Student: One arginine stands out on this target's site: it sits on a strand, close to a loop that carries two prolines in a row. The target is a DUF4333 domain-containing protein from Gordonia phthalatica, and the binder is a designed miniprotein of 85 residues. Here are the sequences.
Target: MAGGAASIALLAGCSMTSEISQENLQKEVSAKMTPKLGQIDEVVCEGGLEAKVDATQKCKLKTSGMWREATVTATEVDGDNVKFNINVPPGTTTPPSE
Starting binder: SKEMERAMIFNLFINLIFRIAEEEGDDPAAVVDKAAEQLKRRLDVDAKARKIGDNKYELIVKKKDGVTYPFEIEIDDKGSIKFNN

Computed backbone of the complex, before any changes:
């Protein structure tokens, strides 16, 4: 069974390299993690995510008043559709800088 | 609805895993088992977890009325939970 793709396919500018913007990545992480962790108060990523298998991005998410690390890894790229997993270790972390 | 209930059960289970791991250590199998035991008490259900593969666990929650919810969760040997989409 092919799974449904919930991908962000947004590219602006003249670049020949596709990437998911930091802003769109933060929105996507929040949306995907809400049914898993409950309400997500905030997601802050250190940048966007290249549309390239094995590309990673470090993010932090705030849930239940605590910050947690979340690492996003692109696992499949099909044109403008990017699938990824999100790895969350146990333990809390400091709030993002700024 | 059953969809909402399933999501609420999973949410609680994941948060119990995190809390237990942070308070007691990094043995993922033991953490999962303890989270299932707390789930039983908090929701007054039957709940059993078992390892079904490398880094993969199954949780079966059975309510008193017979409704059964199966879940799968991926946790590596360091205790990190992987969420796929």
What does the binder do around that arginine?

Tutor: That arginine is the target's R68. In the starting model, two residues on the binder's first helix meet it: E22 forms a salt bridge with it and F18 rests against it. F18 also reaches the target's V88 and P90. Further along the helix, N11 and F10 meet the end of a target helix at K36 and L37. The binder's last strand, residues 79 to 84, pairs with the target strand holding I86 and V88. Everything said here about structure and binding is a computer prediction; nothing was measured at the bench. The starting design is the first incumbent, and each mutant is compared with the incumbent of its moment.

Student: Start with the first helix. What happens to the mutant with I14L and E22R together?

Tutor: Predicted binding is strongly reduced, so the incumbent stays. E22 had its salt bridge to the target's R68, a hydrogen bond to the backbone of G91, and contact with P90 and G91. I14 only grazed K36 and L37. The mutant has no dependable modelled placement, so its new contacts can't be read. A likely factor is charge: E22R sets one arginine against another, and like charges repel. The two mutations came together, though, so I14L may share the blame.

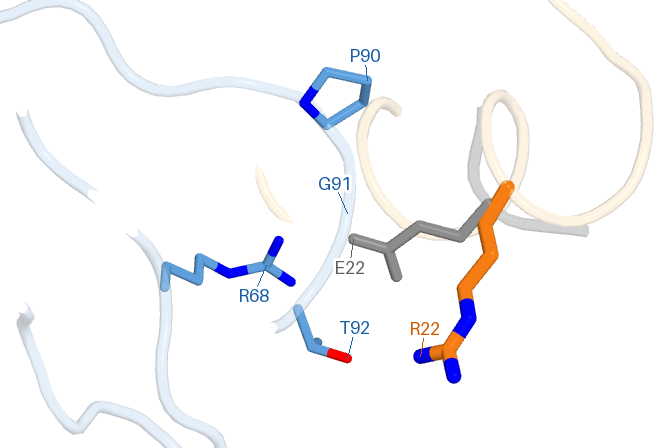
Close-up of E22R with the target's R68, P90, G91 and T92; the old side chain is gray, the new one orange and the target's residues blue. Dashes in these pictures mark polar contacts in a single prediction; a bond that most other predictions lack is treated as absent in the text.

Student: Next, N11L alone, on the face of that helix near the target's L37.

Tutor: It is predicted to be severely damaging, and it is dropped. N11's side chain hydrogen-bonds to the backbone of the target's L37 and also touches that residue. Leucine is of similar size but can't form a hydrogen bond through its side chain, which probably leaves a polar spot unanswered. Here too the model finds no trustworthy pose.

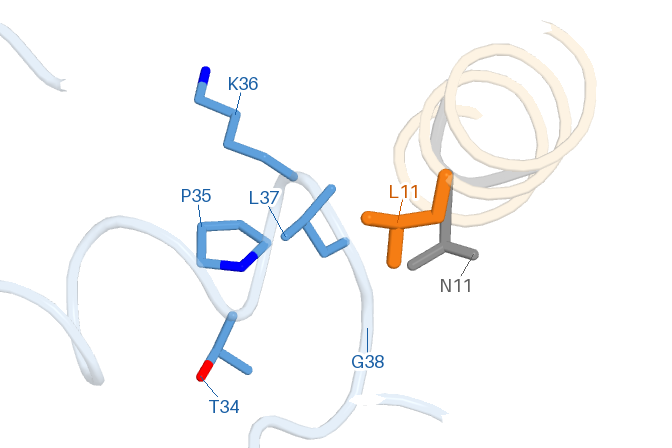
Close-up of N11L, laid onto the earlier design's pose, with the target's T34, P35, K36, L37 and G38.

Student: Then a double mutant that trims two greasy residues on helix 1, F10I and I14V?

Tutor: Predicted binding is essentially unchanged, and the incumbent is kept. F10 had rested firmly against the target's K36, while I10 makes only light contact with P35 and K36. V14 grazes K36 and L37 just as I14 did. N11 also loses its hydrogen bond to the backbone of L37. The contacts alone would suggest a loss, so they don't explain this level result.

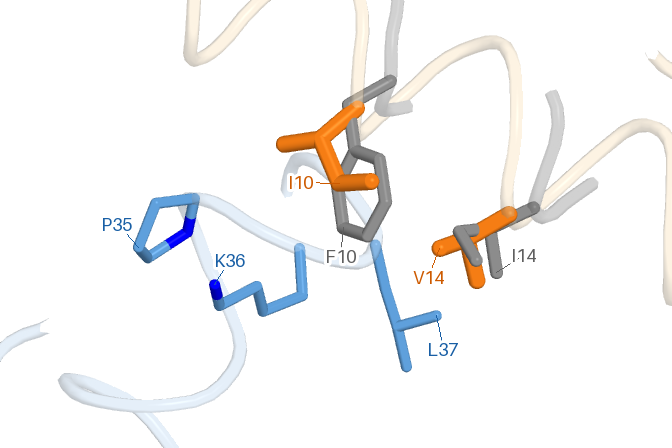
Close-up of F10I and I14V with the target's P35, K36 and L37.

Student: Now the last strand. G79 has no side chain; what does G79N do?

Tutor: The predicted effect is clearly positive, and this mutant becomes the incumbent. G79 had only slight contact with the target's V88 and P90, whereas N79 rests squarely against P90. A21 on helix 1 now meets P90 as well, though the binder's N85 loses its contact with K32. The simplest inference is that a modest side chain fills space beside the proline that glycine left empty.

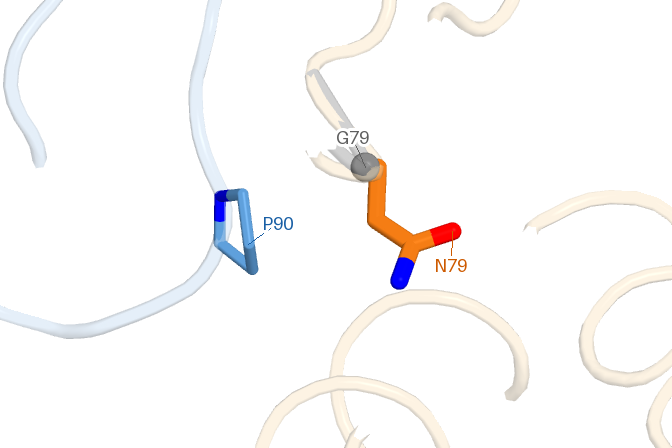
Close-up of G79N with the target's P90.

Student: With G79N in place, what about P28A and Q38R, both on helix 2?

Tutor: They are tolerated: predicted binding stays level, and neither is carried forward. None of the four side chains, old or new, has a steady contact with the target. That distance probably accounts for the small effect, even though Q38R adds a positive charge.

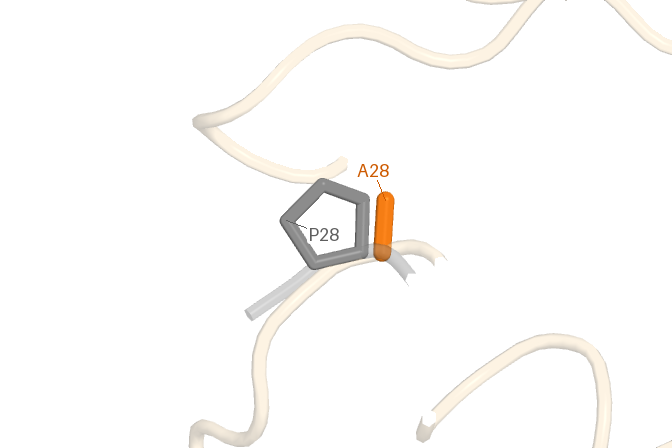
Close-up of P28A, with no target residue close enough to be drawn.

Student: Back at the interface, N11M is paired with S80Y on strand 4.

Tutor: This pair is predicted to be highly damaging, and the incumbent remains. N11 was bonded to the backbone of the target's L37, and S80 was resting on P89. The model can't place the mutant reliably. Methionine, like the leucine tried earlier, can't supply a side-chain hydrogen bond, so N11M is a plausible culprit. What S80Y contributes can't be separated out.

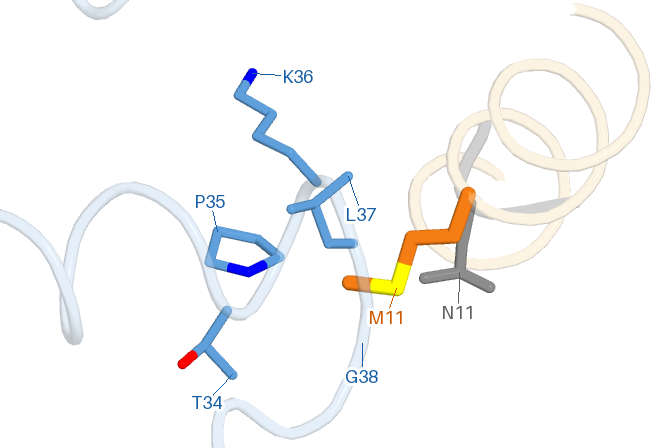
Close-up of N11M, laid onto the earlier design's pose, with the target's T34, P35, K36, L37 and G38.

Student: The next mutant removes two charged side chains, with E22S on helix 1 and K82G on strand 4. Doesn't that give up the salt bridge to R68?

Tutor: It does, yet predicted binding is plainly improved, and this mutant is the new incumbent. S22 keeps only light contact with the target's P90 and G91. K82 had rested against N85, while G82 lightly meets M33, K36, I86 and N87. Elsewhere, F10 gains L37 and G38, and N11 gains a hydrogen bond to the backbone of Q39 but loses its packing against L37. S80 lets go of P89, and F83 of M33. One possible reason is that K82G takes a positive charge away from a patch rich in target lysines. The pair can't tell us which mutation helps, only that the salt bridge isn't indispensable.

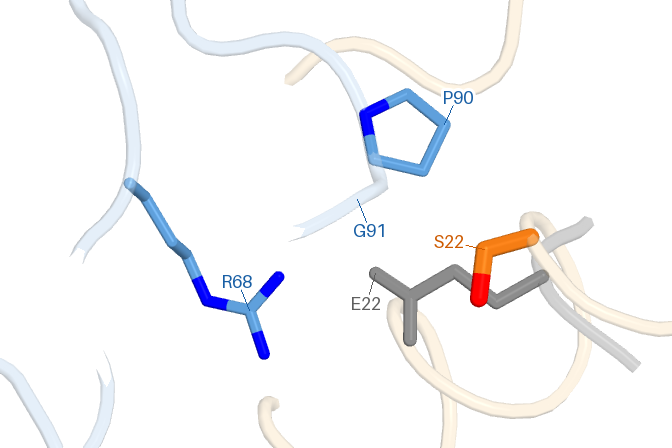
Close-up of E22S with the target's R68, P90 and G91.

Student: On that new incumbent, A21L and S80F both add bulk near the prolines. How do they do?

Tutor: The predicted effect is strongly negative, and both are discarded. A21 sits against the target's P90, and S80 lightly touches N87, V88, P89 and P90. With the larger side chains, no dependable pose emerges. Crowding is a fair inference, since both residues are small and already lie close to the target, but the mutant doesn't show which one does the harm.

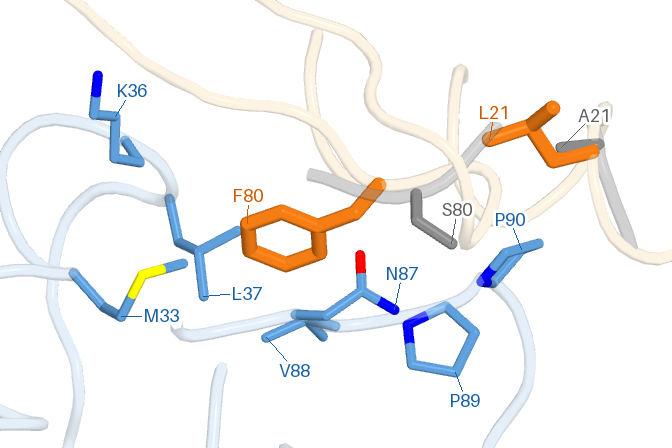
Close-up of S80F and A21L, laid onto the earlier design's pose, with the target's M33, K36, L37, N87, V88, P89 and P90.

Student: Suppose lysine returns to position 82, as G82K, along with L59V on strand 2?

Tutor: Predicted binding is reduced, so glycine stays at 82. K82 again rests against the target's N85, and F83 picks up M33, K36 and V88. In exchange, F10 loses L37 and G38, and N11 loses its bond to the backbone of Q39. Residue 59 has no steady target contact before or after, so G82K is the likelier cause, though not a proven one. Its positive charge near K36 may be unwelcome.

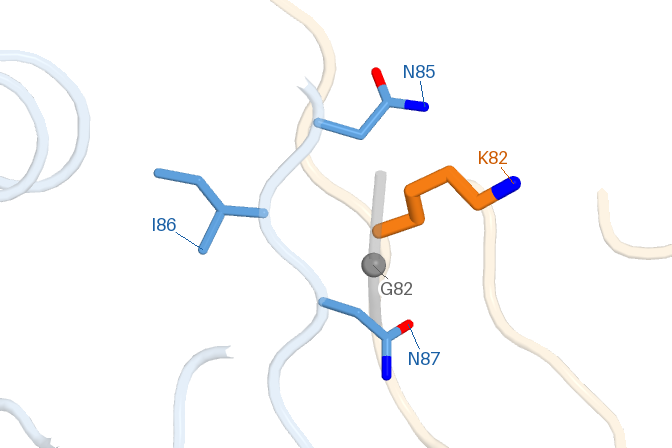
Close-up of G82K, with the old binder laid onto the new pose, and the target's N85, I86 and N87.

Student: What if S80 becomes acidic? The mutant is S80D with I14V.

Tutor: That is predicted to be very damaging, and the incumbent holds. I14 had been resting on the target's L37, and S80 lay lightly along N87 to P90. No reliable placement is found for the mutant. Aspartate would put a charge beside the largely nonpolar V88, P89 and P90, which is a reasonable suspicion. I14V was tolerated earlier beside F10I, but in a different incumbent, so it can't be cleared here.

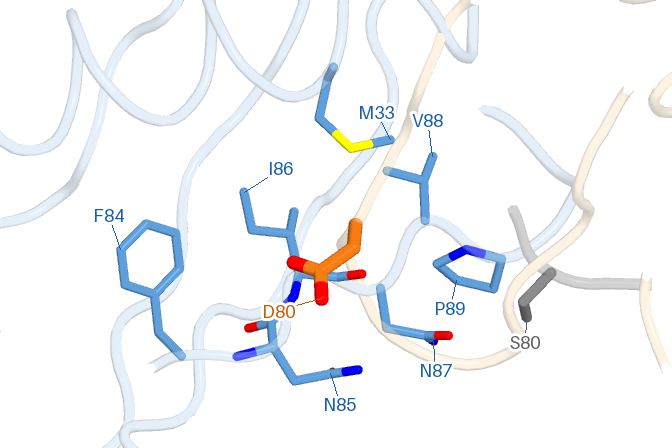
Close-up of S80D, laid onto the earlier design's pose, with the target's M33, F84, N85, I86, N87, V88 and P89.

Student: Next is N85S, in the binder's final loop.

Tutor: Predicted binding drops, and N85 is retained. The binder's N85 touches the target's K83 and hydrogen-bonds to the backbone of F84. S85 keeps a bond to that backbone, adds a backbone-to-backbone one and rests on F84, but it no longer meets K83, perhaps because serine is shorter. Further away, N11 returns to L37, S80 regains P89, and F10 loses L37 and G38.

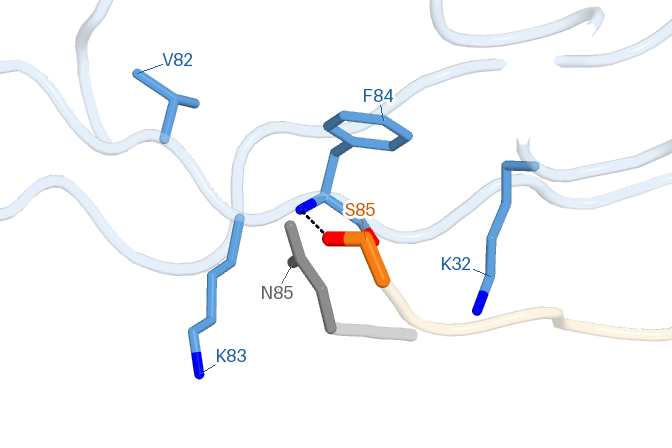
Close-up of N85S with the target's K32, V82, K83 and F84.

Student: I14 has only changed in company so far. What does I14M do by itself?

Tutor: It is predicted to be damaging, and isoleucine stays. M14 still rests on the target's L37, as I14 did, and N15 even gains contact with S64. Nothing in these contacts accounts for the loss.

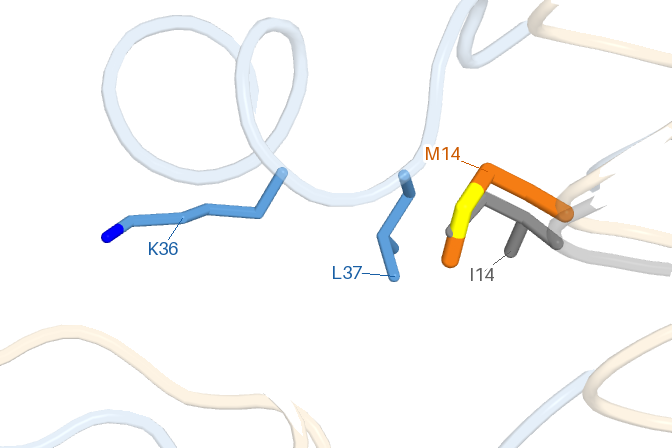
Close-up of I14M with the target's K36 and L37.

Student: And I14A, combined with F83Y on strand 4?

Tutor: Predicted binding falls sharply, and neither mutation is kept. I14 covers the target's L37. F83 lies against K32, F84 and I86, while its backbone bonds to I86 and to the target's N85. The mutant yields no usable pose. Alanine is much smaller than isoleucine and probably covers L37 less well, but F83Y was never tried alone, so the blame stays shared.

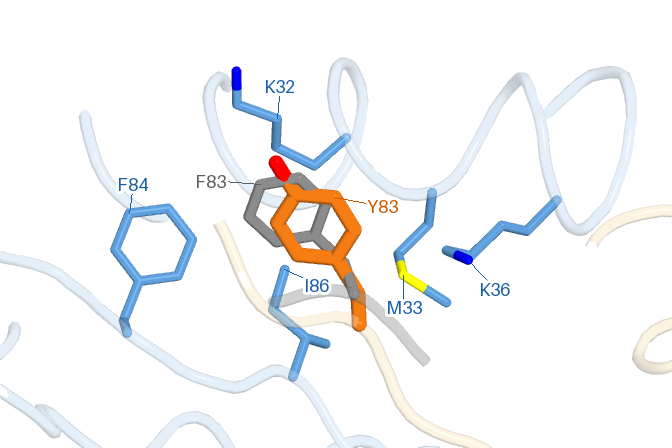
Close-up of F83Y with the target's K32, M33, K36, F84 and I86.

Student: The next pair is N11H and N79W, one on the helix and one on strand 4.

Tutor: The predicted effect is strongly negative, and the incumbent is unchanged. N11 had its hydrogen bond to the backbone of the target's Q39, and N79 its contact with P90. The model offers no trustworthy arrangement for the replacements. Tryptophan is far larger than asparagine and may not fit beside P90, but this mutant alone can't divide the harm between the two.

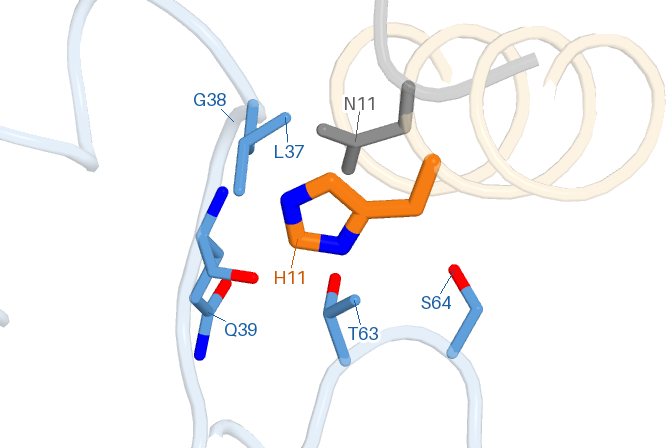
Close-up of N11H with the target's L37, G38, Q39, T63 and S64.

Student: D77E, in the loop before strand 4, keeps the charge. Does it matter?

Tutor: Hardly: predicted binding is unchanged, and D77 stays. Neither side chain has a steady contact with the target. The binder's N85 picks up a contact with the target's A5, with no visible benefit. Keeping the charge, away from the interface, fits a neutral result.

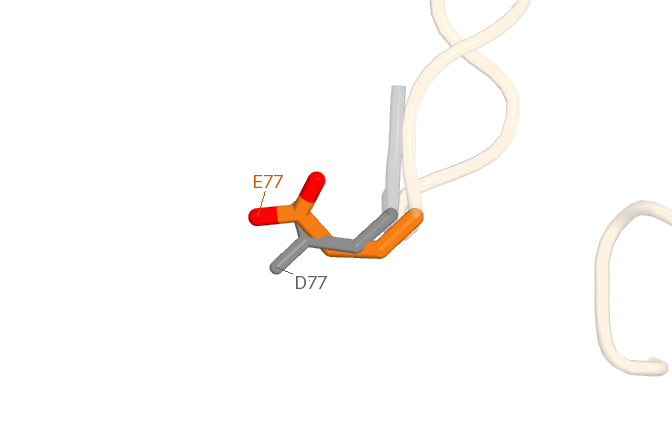
Close-up of D77E, with no target residue close enough to be drawn.

Student: What about N84Q, at the end of strand 4?

Tutor: It is tolerated, with predicted binding about level, and it isn't carried forward. N84 both touches and hydrogen-bonds to the target's N85. Q84 keeps the touch but not the bond, and the bond from F83's backbone to that same target residue also goes. Glutamine is still polar and only slightly longer, which may be why the change costs so little.

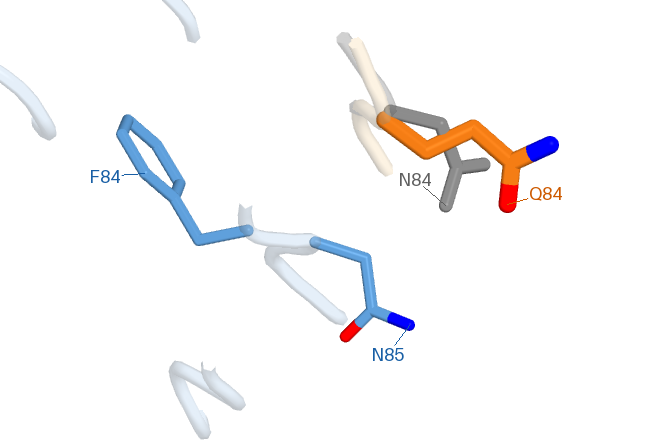
Close-up of N84Q with the target's F84 and N85.

Student: Position 11 again: N11Y, a big side chain that can still hydrogen-bond.

Tutor: It is predicted to be severely damaging, and N11 remains. On paper Y11 looks busy: it rests on the target's G38 and Q39 and bonds to both the side chain and the backbone of S64. F10 also gains P35, and F83 gains K36. What it loses is N11's bond to the backbone of Q39. Tyrosine's bulk may be the problem, and the richer contact list clearly doesn't rescue it.

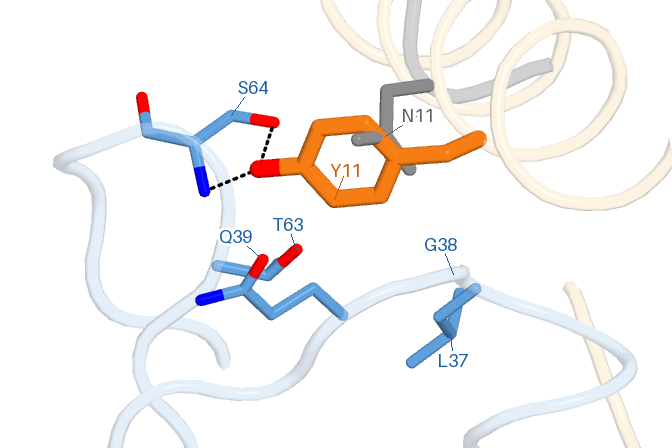
Close-up of N11Y with the target's L37, G38, Q39, T63 and S64.

Student: Then N11H without N79W?

Tutor: Predicted binding is reduced, though less drastically than for the pair, and the incumbent survives. H11 trades the bond to the backbone of the target's Q39 for one to S64. Losing that backbone bond is the likely cost. Since the pair fared worse, N79W probably added harm of its own.

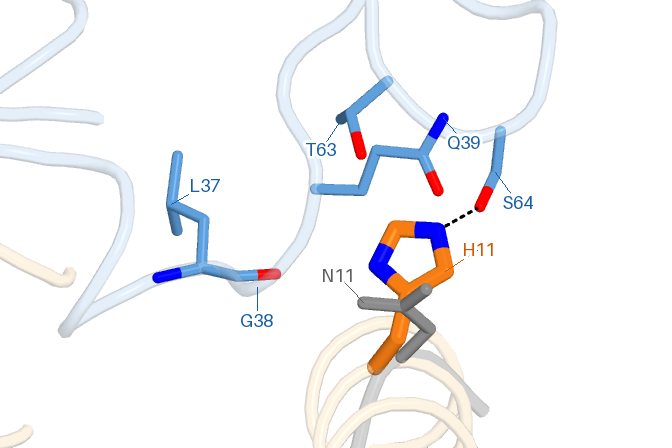
Close-up of N11H with the target's L37, G38, Q39, T63 and S64.

Student: One more pair: F18L on helix 1 with I81L on strand 4.

Tutor: The predicted effect is negative, and both are rejected. F18 spans the target's L37, R68, V88, P89 and P90, while L18 keeps only R68. L81 holds its backbone pairing with V88 but loses K36 and L37. N11 and N15 gain bonds to the helix-end backbone, yet F10 loses L37 and G38. Leucine lacks phenylalanine's broad aromatic ring, which may explain part of the drop, though the two mutations aren't separated.

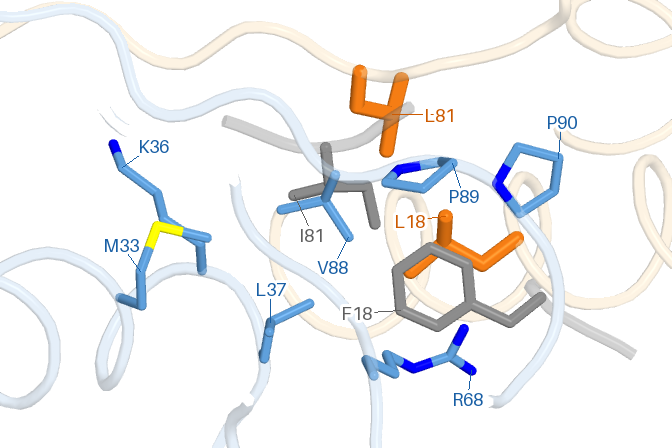
Close-up of F18L and I81L with the target's M33, K36, L37, R68, V88, P89 and P90.

Student: So which design finishes on top?

Tutor: The incumbent carrying G79N, E22S and K82G. Its predicted binding is far better than the starting design's, and its modelled interface is well defined.
Final binder: SKEMERAMIFNLFINLIFRIASEEGDDPAAVVDKAAEQLKRRLDVDAKARKIGDNKYELIVKKKDGVTYPFEIEIDDKNSIGFNN

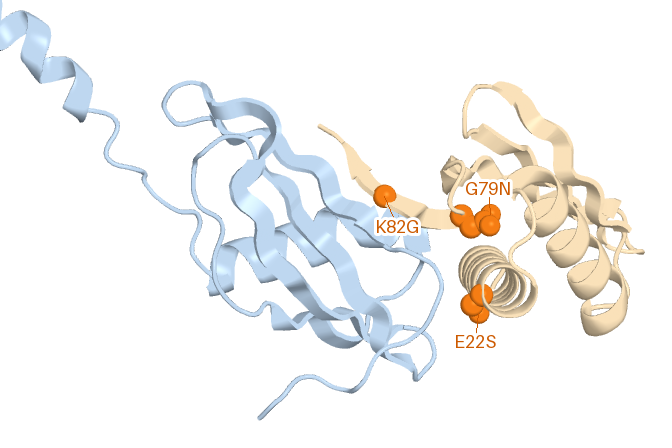
The whole final complex, with the target pale blue, the binder pale orange and the side chains that differ from the start shown as orange spheres.

Student: What does this target want from a binder, then?

Tutor: The predictions favor a nonpolar helix face set against L37, R68 and the prolines P89 and P90, beside a strand paired with I86 and V88. On the helix, position 11 wants asparagine: leucine, tyrosine and histidine each hurt alone, so a small side chain that bonds to the target's backbone seems best. Position 14 favors isoleucine over methionine, while valine's record is mixed. An aromatic at 18 looks valuable, though it was tested only alongside I81L. F10 is less strict, since isoleucine was tolerated there in an earlier incumbent.

Near the prolines, the predictions favor asparagine at 79 and small residues at 21 and 80. Tyrosine, phenylalanine and aspartate at 80 all sat in failing pairs, so that warning is strong but not isolated. Glycine suits 82 better than lysine, as far as two paired tests can show, and asparagine at 85 beats serine. At 22, serine is acceptable and arginine facing R68 is best avoided. Positions 28, 38 and 77, away from the target, seem free to vary. Above all, more contacts don't guarantee better predicted binding, as N11Y shows.